Side-chain replacements in a minibinder against a head-to-tail stopper

The target was the head-to-tail stopper from Streptosporangiaceae.

Target sequence: MTDRVLEQALADGRREALALMRDTCTIERKSGTSFDPTTGKNTATWAPVYTGPCRVKATAAGNDVQFGEGEATLHKYEIRLPWDAAPEVRREDRVTVTASDDQWVLGRHLEVVDVGFNGTSTARRITVEDRS

Starting binder sequence: GEIRTVTDANGTTFVFDVDYDDHEVYLIDADGNATLYKDNDDYVLIVLEDKDGDIVFVAVDFDDEEIYVFQEDDDGNDVLIIIDADGNQTIYIQ

The two are predicted to dock like this:
């Protein structure tokens, strides 16, 4: 049996974590393809899974994202969502950060590569990569 | 009140002066300055940043005299630390 105060404190922590989510994202799932007569190719179509607050954090391994000759870059981010948000988010879903102070991440299409679950988290974590 | 020292998963130490009767917690910084936190008669929740820049949620349970720490460690794991009234820690890594 979980302690009543512990449960209340976790719920309060989840509200505080939400208050720290100052970015906004959308998460979409491939719903099919459509023919693009301009290109003569099929293109993916996308259906919404989530729109709302998030907190975008670069991973420790990907902190120093550099472009240019002689440097490899890995564009990994961790995105914190409200703890109960979009429980069906899964690998290969597409995330777009639509509001953030991080100008580099804005508007980029990011692919979900890992989804974390646990019962004591203050936020839901997903790992995304720029694989465009 | 009672001085309680909390060390988070990343080695950051926070010092609190806890008044269990008045349900008040003071966070004591390195210069000895105190910041008052007060929420309700059951617990107080304090949002902190550790030395690594990670957000740490500290809850002080006034009835059980326990402290709960919710945080992420440097590897991205969710951590719950429970510190009992005697100062014994139990660490849960998710």
């Amino acid at each position: 049996m979980t302690d009543r105060v512990l449960e209340q404190a976790l719920a309060d922590g989840r509200r505080e974590a939400l208050a720290l989510m100052r970015d906004t994202c959308t998460i979409e799932r491939k719903s099919g393809t459509s023919f693009d007569p301009t290109t003569g190719k099929n293109t993916a179509t996308w259906a919404p899974v989530y729109t709302g607050p998030c907190r975008v954090k670069a991973t420790a391994a990907g902190n120093d994202v550099q472009f240019g000759e002689g440097e490899a870059t890995l564009h990994k981010y961790e995105i914190r969502l409200p703890w109960d948000a979009a429980p069906e988010v899964r690998r290969e879903d597409r995330v777009t950060v639509t509001a953030s102070d991080d100008q580099w991440v804005l508007g980029r299409h990011l692919e979900v590569v890992d989804v974390g679950f646990n019962g004591t988290s203050t936020a839901r974590r997903i790992t995304v990569e720029d694989r465009s | 009140g009672e001085i309680r020292t909390v060390t988070d998963a990343n080695g950051t130490t926070f010092v609190f002066d806890v008044d269990y009767d008045d349900h008040e917690v003071y966070l004591i910084d390195a210069d000895g300055n105190a910041t008052l936190y007060k929420d309700n008669d059951d617990y107080v929740l304090i949002v902190l940043e550790d030395k690594d820049g990670d957000i740490v949620f500290v809850a002080v349970d006034f009835d059980d005299e326990e402290i709960y720490v919710f945080q992420e460690d440097d590897d991205g794991n969710d951590v719950l630390i429970i510190i009992d009234a005697d100062g014994n820690q139990t660490i849960y890594i998710q």

All structures and changes in binding described here were predicted by computation, and none was measured.

Introducing F57→K into the starting binder, the first template, was predicted to make binding far weaker. The phenylalanine on strand 6 had rested against target G13, E16, A17 and T122, whereas the lysine variant could not be placed reliably on the target. A flexible, charged chain was probably a poor substitute for a flat ring lying over small helix residues.

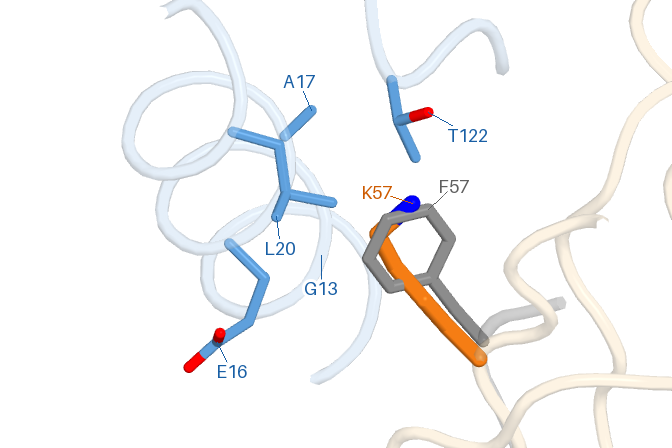
Binder F57→K with target G13, E16, A17, L20 and T122, showing the old side chain in gray, the new one in orange and target residues in blue. Each close-up shows one of several predicted models, with close polar atoms joined by dashes; the text counts only contacts that most of the models share.

Variant Q71→A behaved in the model as an improved binder and became the template. Neither side chain at this strand 7 position touched the target steadily. Elsewhere, binder F70 gained packing against target T122, binder D78 formed a salt bridge with target R80, and binder D39 no longer lay near the similarly charged target D12. The benefit therefore seemed indirect.

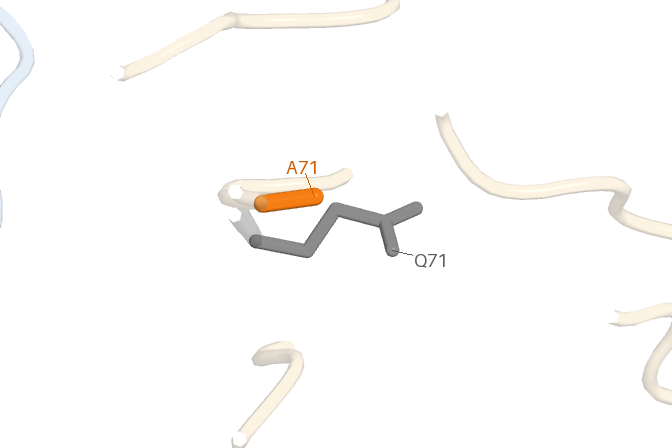
Binder Q71→A, with no target residue near enough to draw.

When Y68→R was introduced on strand 7, the predicted verdict for binding was severe impairment. The arginine kept the tyrosine's packing against target L6 and exchanged its hydrogen bond to target D3 for a salt bridge. Binder D61, D64 and E66 also ceased to crowd that aspartate. These apparently favorable changes did not explain the loss, although a ring may have covered the leucine better.

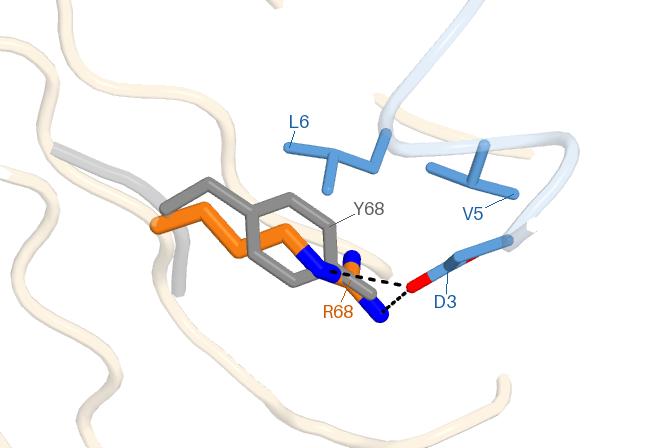
Binder Y68→R beside target D3, V5 and L6.

As a result of A9→K in a binder loop, predicted affinity was gained, and the replacement joined the template. Neither residue made a steady target contact. Binder D78 acquired a backbone hydrogen bond with target N118 while binder D42 lost its salt bridge to target R4, an exchange that left the cause unclear.

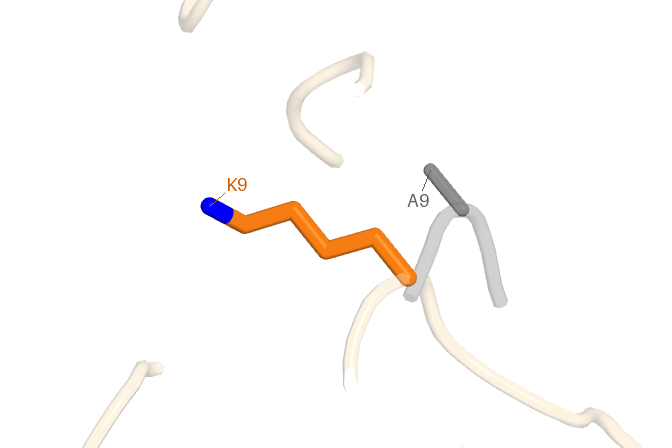
Binder A9→K, with no target residue within drawing distance.

Adding D78→N on strand 8 made computed binding weaker. The aspartate had formed a salt bridge with target R80 and hydrogen bonds with target N118 and S121. Asparagine still lay against S121, but traded those bonds for one to the backbone of target F117. The negative charge probably mattered beside this arginine-bearing surface.

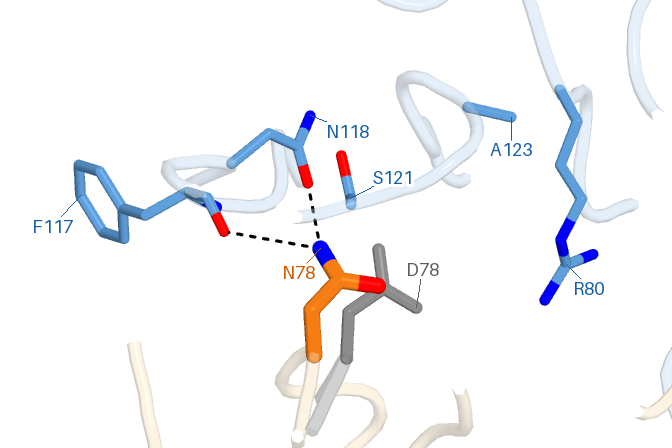
Binder D78→N among target R80, F117, N118, S121 and A123.

Variant Y37→T was modelled as a compromised binder. Neither residue on strand 4 engaged the target steadily, but binder D78 lost its links to target R80 and N118. Like charges also came together, binder K9 near target R80 and binder D54 near target E78, suggesting a less favorable seating of the binder.

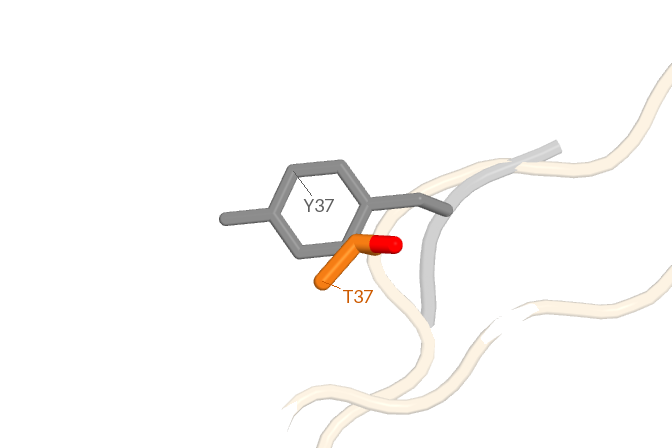
Binder Y37→T, with the old binder laid onto the new pose and no target residue near enough to draw.

With L45→F on strand 5, the prediction for binding was essentially no change, and the template was kept. Leucine had touched target D12, while phenylalanine spread across target A9, D12, G13 and E16, and binder F57 additionally reached target L20. Broader contact alone brought no clear advantage.

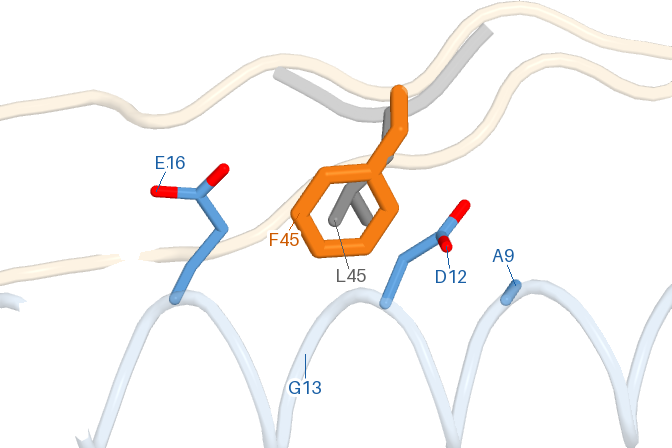
Binder L45→F beside target A9, D12, G13 and E16.

Following H23→R on strand 3, much of the predicted affinity was lost. Neither residue had a steady partner on the target. Binder D78 lost its salt bridge to target R80, but binder D42 and E72 gained bridges to target R4 and R125, respectively. The contacts did not account for so large a decline.

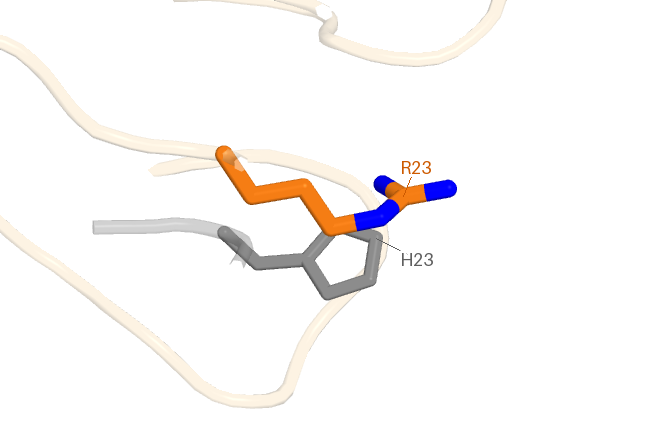
Binder H23→R, with no target residue close enough to show.

Combining Y37→T, E66→K and D78→N was predicted to weaken binding greatly. Binder positions 37 and 66 made no steady target contact before or after, and N78 kept only its packing against target S121. Binder Y43, F70 and L80 lost packing against target D12, T122 and T120, respectively. Two of these replacements had been unfavorable alone, but the share of E66→K could not be separated.

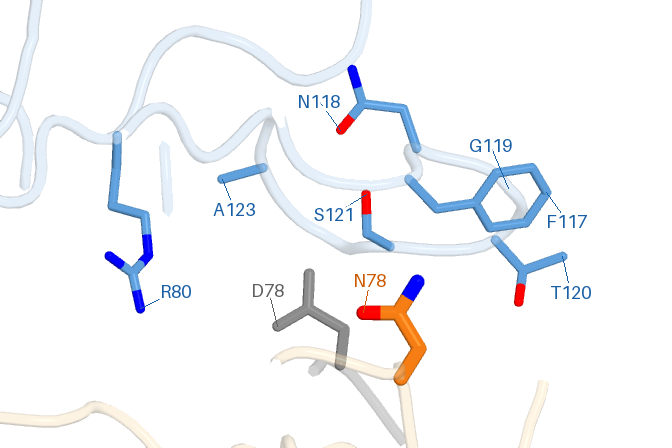
Binder D78→N in the triple variant, with target R80, F117 through S121, and A123.

Variant E72→H behaved in the prediction as a badly compromised binder. The strand 7 glutamate had paired with target R80 despite lying near the acidic target E78. Histidine only grazed target R80 and R125, and binder D78 lost its own bridge to R80. This again suggested that the target's arginines needed acidic partners.

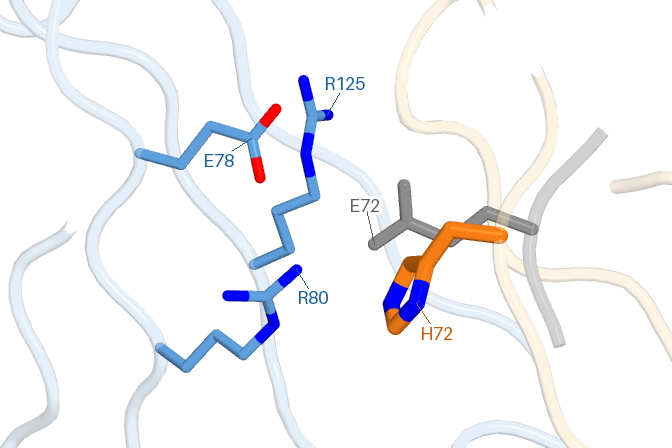
Binder E72→H near target E78, R80 and R125.

When Y43→L was introduced on strand 5, computed binding was strongly impaired. Tyrosine had covered target V5, Q8, A9 and D12 and hydrogen-bonded to D12, whereas leucine reached only Q8 and A9. The position appeared to need the ring's reach, its hydroxyl group or both.

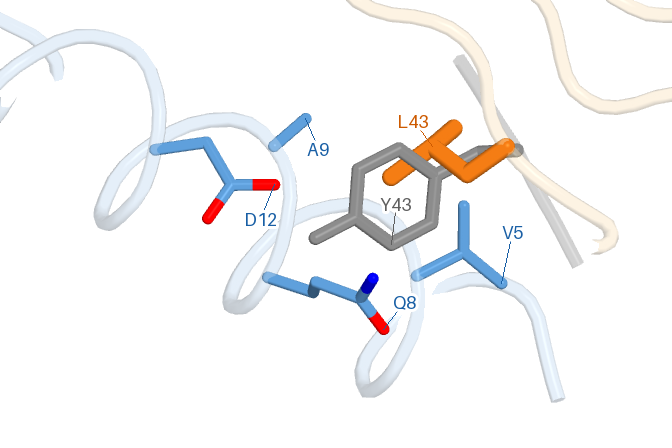
Binder Y43→L beside target V5, Q8, A9 and D12.

As a result of L45→A, predicted affinity fell sharply, and no dependable arrangement of the complex emerged. Leucine's contact with target D12 had looked modest. Since phenylalanine was tolerated and alanine was not, this position probably required enough bulk to fill the space against the target helix.

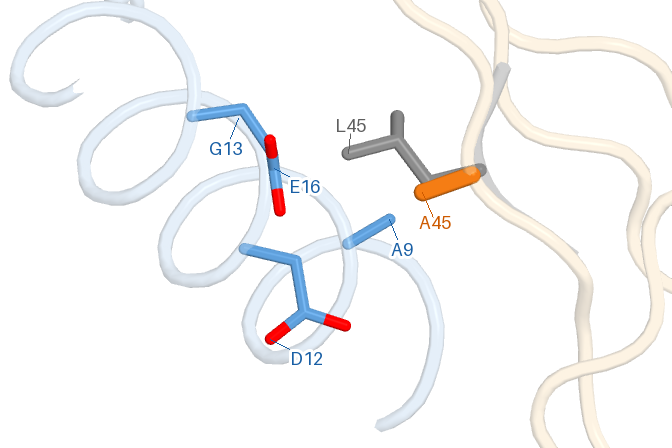
Binder L45→A with target A9, D12, G13 and E16.

Adding L45→F, A59→V and F70→Y together was expected to make binding far weaker, and the binder's placement became uncertain. In the template, L45 had touched target D12, A59 had brushed target A9, and F70 had nestled among target L6, A9, L10 and T122. Because L45→F alone was neutral, crowding by valine or burial of the tyrosine hydroxyl was a plausible cause, though neither was tested separately.

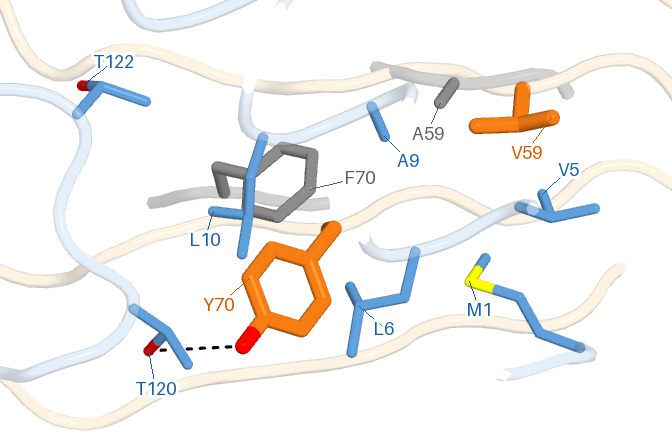
Binder F70→Y and A59→V with target M1, V5, L6, A9, L10, T120 and T122.

The variant carrying I28→V, Y37→T and L45→F was modelled as an improved binder, and all three replacements entered the template. Binder position 28 still made no steady target contact. Binder T37 now touched and hydrogen-bonded to target E16, F45 covered target A9, D12, G13 and E16, and binder K38 gained a salt bridge to target D12. Alone, Y37→T had been harmful and L45→F neutral, so the replacements may have cooperated. The contribution of I28→V was never isolated.

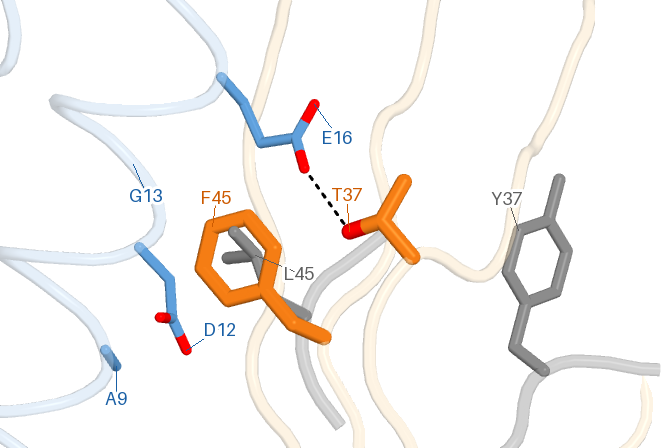
Binder L45→F and Y37→T beside target A9, D12, G13 and E16.

With D42→W in a binder loop, the predicted verdict was impaired binding. A salt bridge to target R4 gave way to packing against target V5. Binder A59 and Y68 gained packing too, while binder I55 lost touch with target R55. The added nonpolar contact apparently did not repay what was lost.

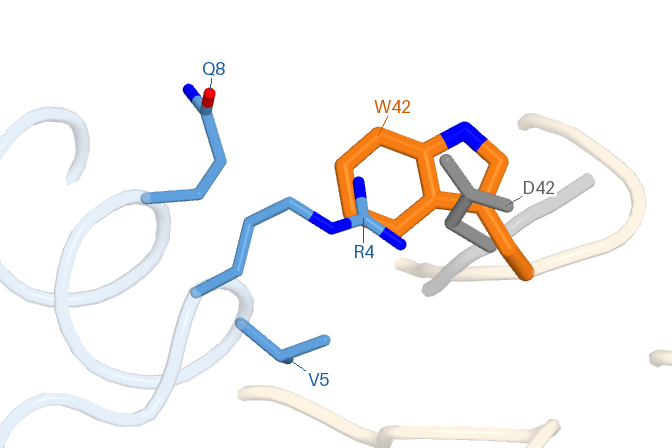
Binder D42→W near target R4, V5 and Q8.

After K38→E, F45→Y and E66→L, computed affinity dropped steeply, and no trustworthy pose was found. Binder K38 had paired with target D12, so glutamate probably introduced repulsion, while tyrosine added a hydroxyl to a ring lying against the target helix. Leucine removed a negative charge near target D3. No single replacement could be assigned the blame.

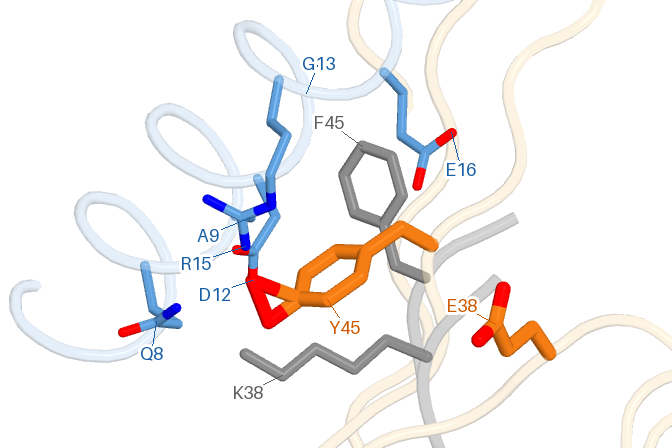
Binder F45→Y and K38→E with target Q8, A9, D12, G13, R15 and E16.

Adding Y92→R on strand 9 left predicted binding about the same, and the replacement was not kept. Tyrosine had made no steady target contact, and arginine only skimmed target L6 and T120, consistent with a position at the rim. Binder I55 again lost its contact with target R55.

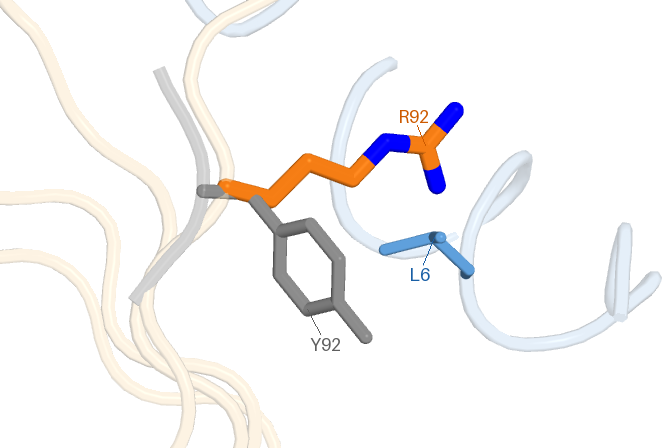
Binder Y92→R near target L6.

The best design thus carried A9→K, I28→V, Y37→T, L45→F and Q71→A. It was predicted to bind far better than the starting binder, through a confidently modelled interface.

Final binder sequence: GEIRTVTDKNGTTFVFDVDYDDHEVYLVDADGNATLTKDNDDYVFIVLEDKDGDIVFVAVDFDDEEIYVFAEDDDGNDVLIIIDADGNQTIYIQ

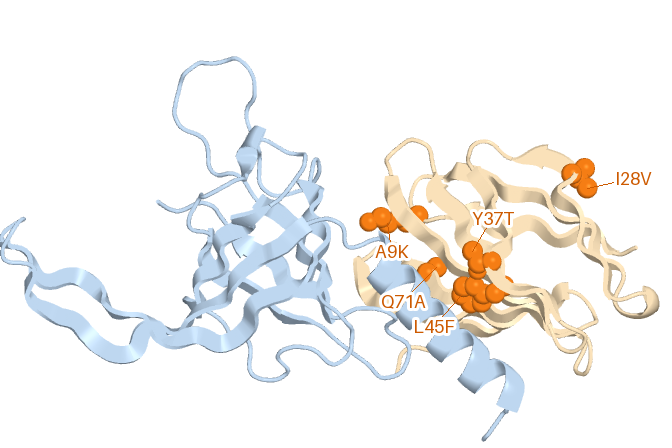
The whole final complex, with the target pale blue, the binder pale orange and the side chains that differ from the start as orange spheres.

Overall, the predictions favored an aromatic binder face against the target helix running from R4 to L20. This meant tyrosines at binder positions 43 and 68, able both to pack and to hydrogen-bond, phenylalanines at 57 and 70, and a bulky nonpolar residue at 45. Around that face they favored complementary polar groups: binder E72 and D78 toward target R80 and R125, binder D42 toward target R4, and binder K38 toward target D12. Threonine at binder position 37 was favored only in company with V28 and F45. Away from direct contact, the binder fared better with K9 and A71, and much worse with R23. The changes to avoid, by these predictions, were exchanging the interface rings for charged or aliphatic side chains, shrinking position 45 to alanine, and removing the acids that faced the target's arginines.